The target is an Imm33-like domain-containing protein from Mycobacteriales, shown here as a sequence that may be only one of its domains.

Target sequence: MWYQREVADSVGLAAELDFPRYDQYAMTCERFASADTVLMHRYAHEEDQSGWYIGYPGDDHDHDEAQLHHAYLYELAVAKPAIIGFLALPPDCSVLVGGGAPLVVRHREPLPVREGSLLATMFGDDQTP

Starting binder, a 63-residue minibinder: MSKLTRLRKKIKQDILEALIVIAKEEGLSPEEAREKYPDYYDAIDADDEEFEEAVKRFKEFLQ

Structure prediction before any mutation:
């Protein structure tokens, strides 16, 4: 919770924190755990669904419905700890993890990383948009 | 094309547009930013068609 709060505050979303339960499902693909880059997006969510899609941007695998899985958020967090900080971002957030400092986008607009924030401290100013 | 493939492509487009917005704020063209910050553009794994579509969407957004 503290980490997720500090990440959201880094991009100006601390007032809109939307904490999932660890036993909610997210949609993911089978190759997620092996990917260097993670692509995240949160839709409007209900009941046992966190609203998260957590995958990777690769398009060289023909992802059909058989390759998309629902997994518990705790399983995905163990497989890729780098996603943990972003899980409390509100619906319509997208995150690119990989390639440098994480990029957070909401409603088609990049969210700047606040100076002196947790994300700025962790990834340095030369890679922060 | 499946719903999930369409969603993934939309997410990639939104991120590409965001990178182009950031580039403009730094005084860079989309092409200059792609050369200067290759790690983000490599990580998103977009082909030339996807990149050009994002540039088009960005220009429409400004209008």

Every structure and every binding effect described below was computed; none was measured in a laboratory.

## Variant 1: D39Q

Asp39 sits on the binder's third helix. In the starting design it had no steady contact with the target. The replacement put a glutamine there, similar in character but longer and without the negative charge.

The variant ranked higher than the starting design and became the current lead. Gln39 made only glancing contact with the target's Gly99, Ala101 and Gln127. With so little touching, the contacts account for the gain only loosely; a neutral polar side chain may simply suit this edge better than a charged one.

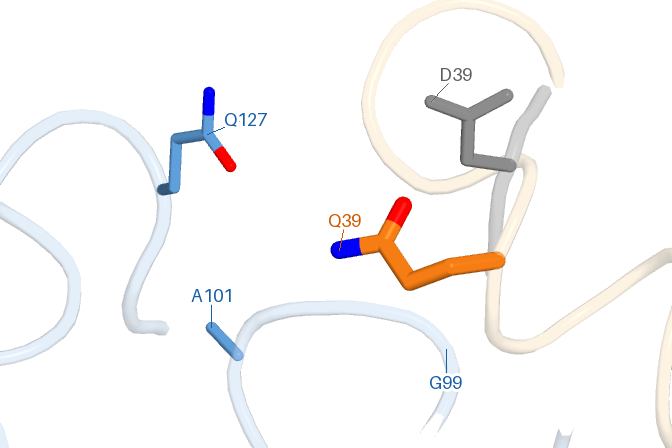
Close-up of D39Q, with the old side chain in gray, the new one in orange and the target's Gly99, Ala101 and Gln127 in blue. Here and below, any dashes link polar atoms that lie close in one sampled model; the text goes by what most predictions agree on, which may be fewer bonds.

## Variant 2: I22W

Ile22 lies toward the end of the binder's first helix, where it rested against two target prolines, Pro110 and Pro129. The replacement was tryptophan, which is much larger and aromatic but still mostly hydrophobic.

This was a poorer predicted binder, so isoleucine stayed. Trp22 kept both prolines and added the target's Leu103 and Gln127. Elsewhere, though, the binder's Ile15 and Tyr40 each lost contact with the target's Leu96, and Glu17 lost Arg108. A likely reading is that the bulk of tryptophan gained local contact at the expense of its neighbors.

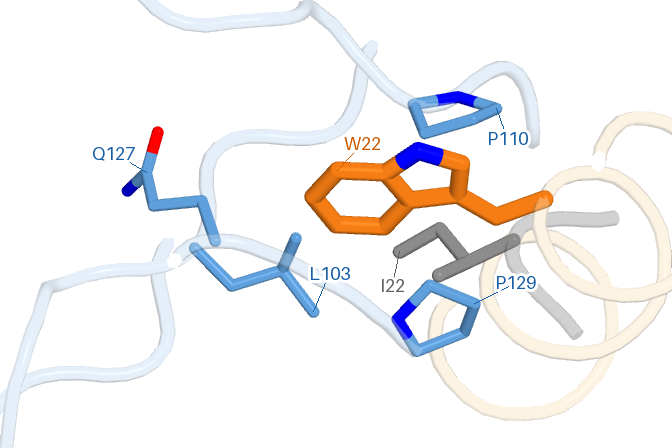
Close-up of I22W, with the target's Leu103, Pro110, Gln127 and Pro129.

## Variant 3: R8V and I44L

Two replacements came together. On the first helix, Arg8 touched the target's Pro57 and His63, and its side chain hydrogen-bonded to the backbone of Gly58; valine took its place. On the third helix, Ile44 sat against the target's Leu96 and gave way to leucine, a side chain of the same size with a different branching.

The pair was expected to be a stronger binder than the current lead, and both replacements were carried forward. Val8 now packed against the target's Tyr53 and Asp59, while Leu44 kept the contact with Leu96. The gain belongs to the pair, since neither was tried alone. One plausible contribution is that valine offers the ring of Tyr53 a small hydrophobic partner.

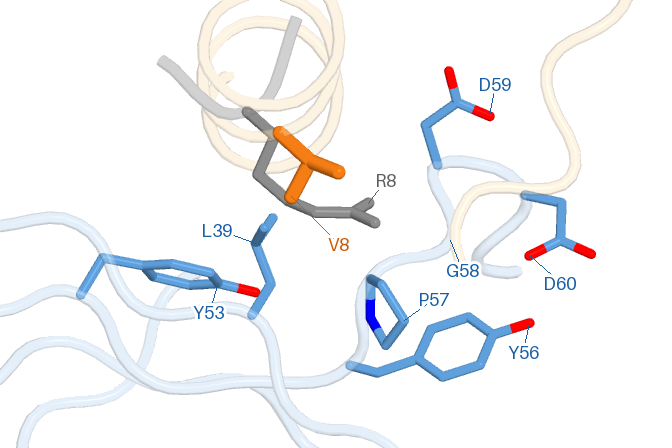
Close-up of R8V, with target residues including Tyr53, Pro57, Gly58 and Asp59.

## Variant 4: D14E

Asp14, on the first helix, packed against the target's Arg108. Glutamate has the same charge on a side chain one carbon longer.

The variant ranked lower than the current lead, and aspartate was kept. Yet Glu14 still packed on Arg108 and gained a salt bridge to it, and the binder's Arg57 no longer sat close to that like-charged residue. On paper these changes look favorable, so the contacts do not explain the result.

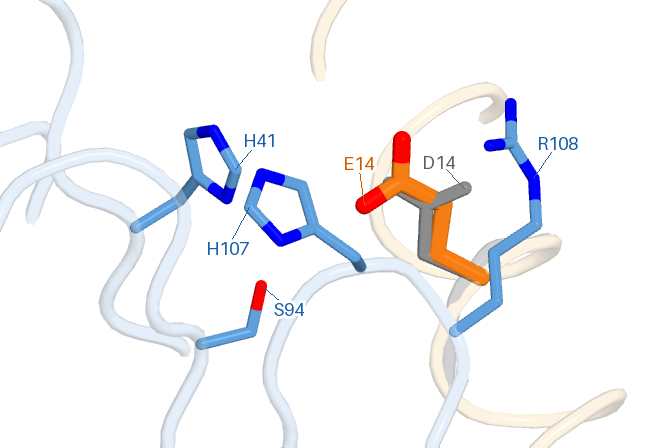
Close-up of D14E, with target residues including His41, Ser94 and Arg108.

## Variant 5: E17Q

Glu17, one helical turn beyond Asp14, packed on the same target arginine, Arg108, and formed a salt bridge with it. Glutamine is nearly the same size but neutral.

The prediction hardly moved: this variant came out level with the current lead, which therefore stayed as it was, with glutamate. Gln17 still packed on Arg108 but had no salt bridge. That suggests the charge pairing here adds little beyond what a polar side chain of this size already provides.

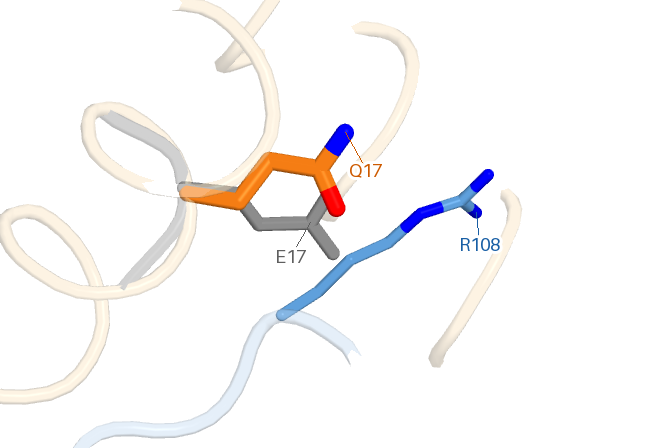
Close-up of E17Q, with the target's Arg108.

## Variant 6: E17L

The same position was tried again, starting from the same Glu17 with its packing and salt bridge to the target's Arg108. This time the replacement was leucine, which is hydrophobic.

The modelled interaction got much weaker, and glutamate stayed. Leu17 had no steady contact with the target at all. The binder's Leu7 also lost the target's Met27, and Tyr40 lost Leu96 and a hydrogen bond to the backbone of Pro102. Since neutral glutamine had held its ground here, the likely problem is the loss of polarity beside a charged arginine, rather than the loss of negative charge alone.

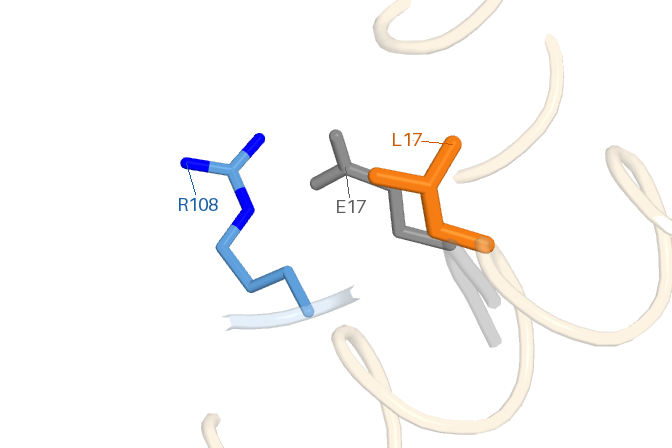
Close-up of E17L, with the target's Arg108.

## Variant 7: L4Y and F61N

Leu4, near the start of the first helix, nestled among the target's Tyr53, Ala66, Gln67 and Leu68. Phe61, near the end of the fourth helix, packed on the target's Glu109. They were replaced together, by tyrosine and asparagine.

This was a far poorer predicted binder, and neither replacement was kept. Tyr4 touched the target's Met27 and Leu68 but lost its other partners, and Asn61 only grazed Arg108. The binder's Leu7 also lost Met27 and Tyr53. Contacts thinned at both ends, so the drop cannot be pinned on either replacement.

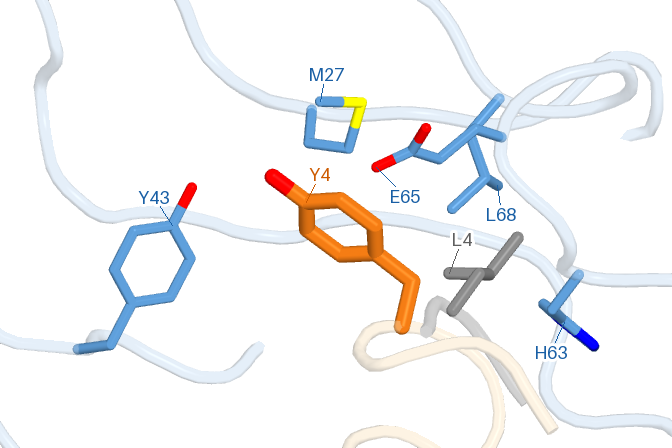
Close-up of L4Y, the old binder laid onto the new pose, with target residues including Met27, Tyr43 and Leu68.

## Variant 8: L7M and Y37L

Leu7, on the first helix, packed against the target's Met27, Tyr43 and Tyr53. Tyr37, in a loop, packed on the target's Pro129. Methionine and leucine replaced them.

The pair was expected to hurt binding, and the current lead was unchanged. Met7 kept all three partners and added the target's Leu68, whereas Leu37 lost its steady contact. Losing an aromatic ring beside a proline may have contributed, but the two effects were not separated.

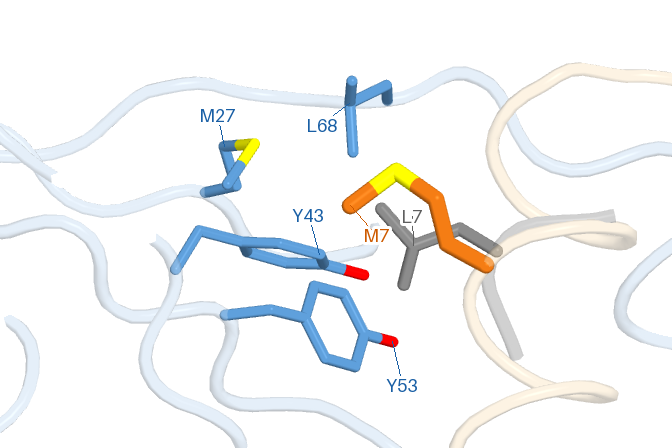
Close-up of L7M, with the target's Met27, Tyr43, Tyr53 and Leu68.

## Variant 9: K12Y

Lys12, on the first helix, made a salt bridge with the target's Asp59. Tyrosine is of comparable reach, but it is aromatic and uncharged.

The variant ranked far lower, so lysine remained. Tyr12 still packed on Asp59, but the salt bridge was gone, and the binder's Leu4 lost the target's Tyr53 and Leu68. The simplest inference is that this acidic spot favors a positive charge.

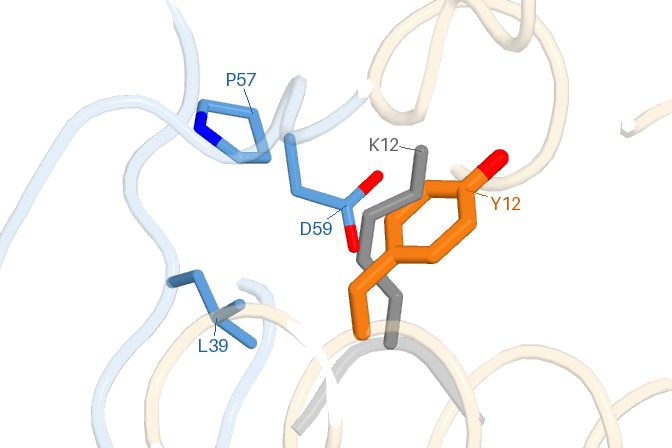
Close-up of K12Y, with the target's Leu39, Pro57 and Asp59.

## Variant 10: L7K and I15Y

Two first-helix residues changed together. Leu7 packed on the target's Met27, Tyr43 and Tyr53, and Ile15 on its Ser94 and Leu96. Lysine and tyrosine took their places.

Predicted binding weakened sharply, and both original residues stayed. Lys7 kept only Tyr43, with an added hydrogen bond from its own backbone. Tyr15 gained many contacts, including Leu39, Val95 and Val105, and its side chain hydrogen-bonded to the backbone of Leu96 and Leu103. But the whole pose shifted. A charged side chain in a greasy pocket and a bulky ring in a tight row are both plausible culprits, and the pair does not tell them apart.

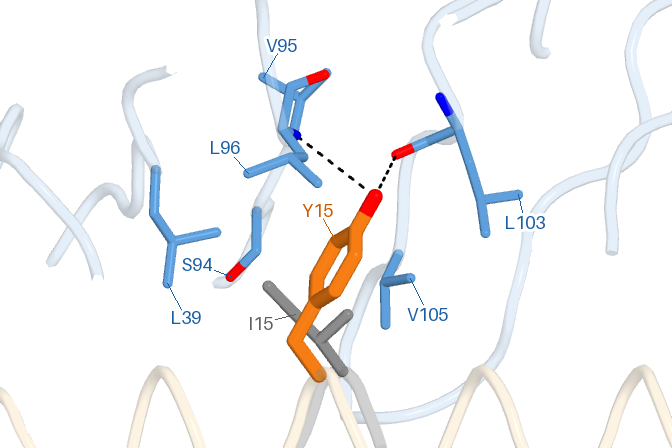
Close-up of I15Y, with target residues including Leu39, Ser94, Leu96 and Val105.

## Variant 11: V8H

Val8, part of the current lead, packed on the target's Tyr53 and Asp59. Histidine is larger, polar and aromatic.

It made a poorer predicted binder, and valine held its place. His8 formed side-chain hydrogen bonds to the backbone of the target's Pro57 and Gly58 and packed on Pro57 and His63. Meanwhile the binder's Leu4 lost Tyr53, and Leu7 lost both Met27 and Tyr53. The new polar contacts apparently did not make up for the hydrophobic ones lost.

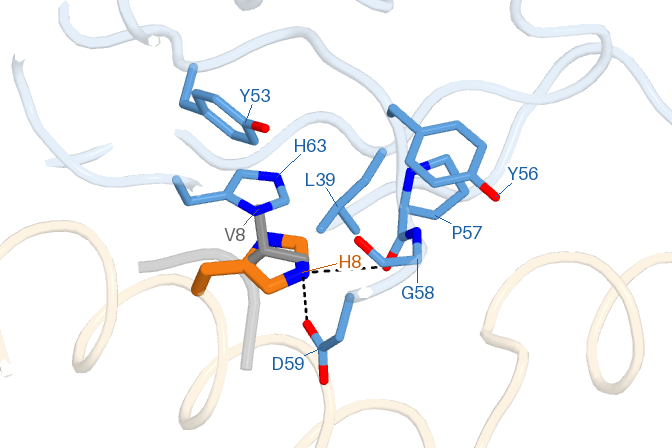
Close-up of V8H, with target residues including Tyr53, Pro57, Gly58 and His63.

## Variant 12: L7I

Leu7, with its contacts to the target's Met27, Tyr43 and Tyr53, was replaced by isoleucine, equally hydrophobic but branched closer to the backbone.

The variant ranked below the current lead, and leucine stayed. Ile7 kept only Tyr53. Shape seems to matter here as well as greasiness, because the change left hydrophobicity nearly untouched.

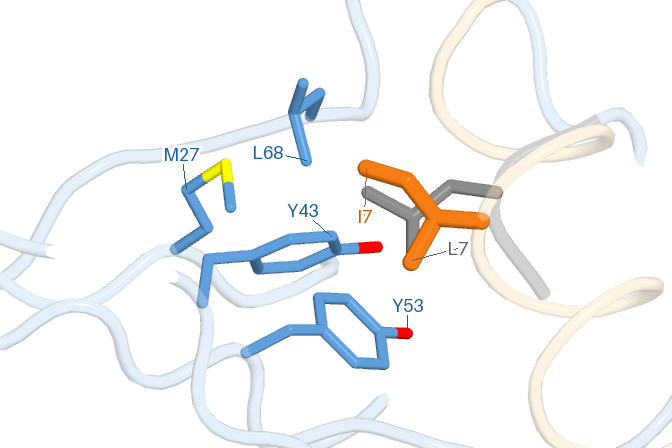
Close-up of L7I, with the target's Met27, Tyr43, Tyr53 and Leu68.

## Variant 13: K3Y

Lys3, at the start of the first helix, packed on the target's Leu68. The replacement was tyrosine.

The modelled interaction got weaker, and lysine was retained. Tyr3 found no steady contact with the target, and the binder's Leu7 lost Met27. Lost contact is the likeliest reason.

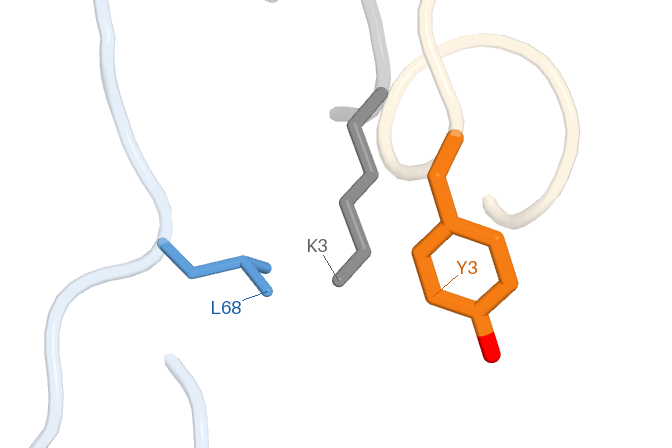
Close-up of K3Y, with the target's Leu68.

## Variant 14: L4A and A18Y

Leu4 touched the target's Tyr53, Ala66, Gln67 and Leu68; Ala18, in the middle of the same helix, sat against its Val105 and Pro110. One shrank to alanine while the other grew to tyrosine.

Together they were expected to hurt binding badly, and neither was carried forward. Ala4 reached only the target's His63 and Leu68. Tyr18 kept its partners and added Leu103, but the pose shifted. Too little bulk at one position and too much at the other would both fit, with the blame unassigned.

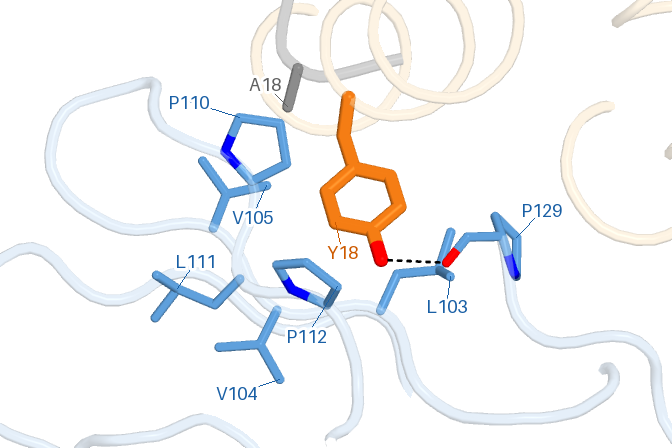
Close-up of A18Y, with target residues including Leu103, Val105, Pro110 and Pro129.

## Variant 15: F61R

Phe61, near the end of the fourth helix, packed on the target's Glu109. Arginine replaced its aromatic ring with a long, positively charged side chain.

This was a better predicted binder, and F61R joined the current lead. Arg61 formed a salt bridge with Glu109, packed on Arg108 and hydrogen-bonded to that residue's backbone. It also sat near Arg108's like charge, a possible cost that the pairing with Glu109 probably outweighs.

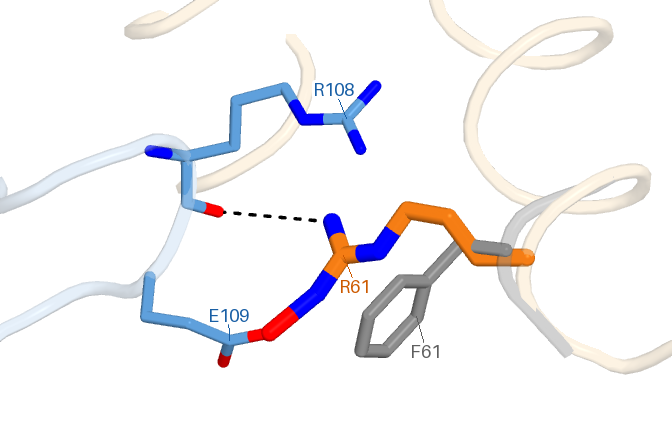
Close-up of F61R, with the target's Arg108 and Glu109.

## Variant 16: Y40K

Tyr40, on the third helix, packed on the target's Leu96, Ala101, Pro102, Leu103 and Pro129, and its side chain hydrogen-bonded to the backbone of Ala101 and Pro102. Lysine is long and charged, with no ring.

The variant ranked lower, and tyrosine stayed. Lys40 hydrogen-bonded to the backbone of Gly99 and Ala101 but lost all of the packing. Hydrogen bonds alone seem a poor substitute for an aromatic ring on this hydrophobic patch.

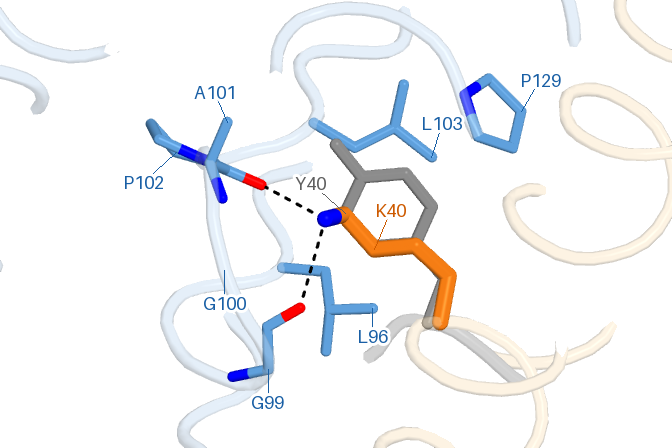
Close-up of Y40K, with target residues including Leu96, Ala101, Pro102 and Pro129.

## The resulting design

The best design overall was the lead set by F61R, carrying D39Q, R8V, I44L and F61R. It ranked far higher than the starting design, and its interface was modelled with confidence.

Final binder: MSKLTRLVKKIKQDILEALIVIAKEEGLSPEEAREKYPQYYDALDADDEEFEEAVKRFKERLQ

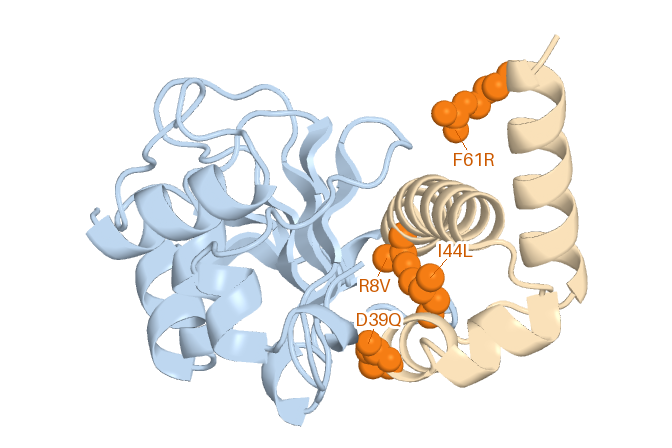
The whole final complex, with the target in pale blue, the binder in pale orange and the side chains that differ from the start as orange spheres.

## What this target wants from a binder

The predictions favor a first helix with a hydrophobic face. Leu7 is the best-tested position: isoleucine alone ranked lower, and methionine and lysine did no better in pairs. Leucine at 4 and isoleucine at 15 look worth keeping too, though their replacements were only tried in company. At position 8, valine outranked histidine, while its advantage over arginine came together with I44L. At position 22, isoleucine suits the target's prolines better than tryptophan.

Charge pays where the target offers a partner. Lys12 belongs opposite Asp59, and Arg61 beside Glu109. Facing Arg108, position 17 should stay polar, with glutamate and glutamine about equal and leucine much worse; aspartate is preferred at 14, for reasons the contacts leave open. On the third helix, Tyr40 should keep its ring against the target's hydrophobic patch, and neutral glutamine is favored over aspartate at 39.

What to avoid is bulk added to a position that already fits, charge or extra polarity in place of hydrophobic packing, and a greasy side chain against Arg108. New contacts were not a reliable guide: several variants gained some and still ranked lower.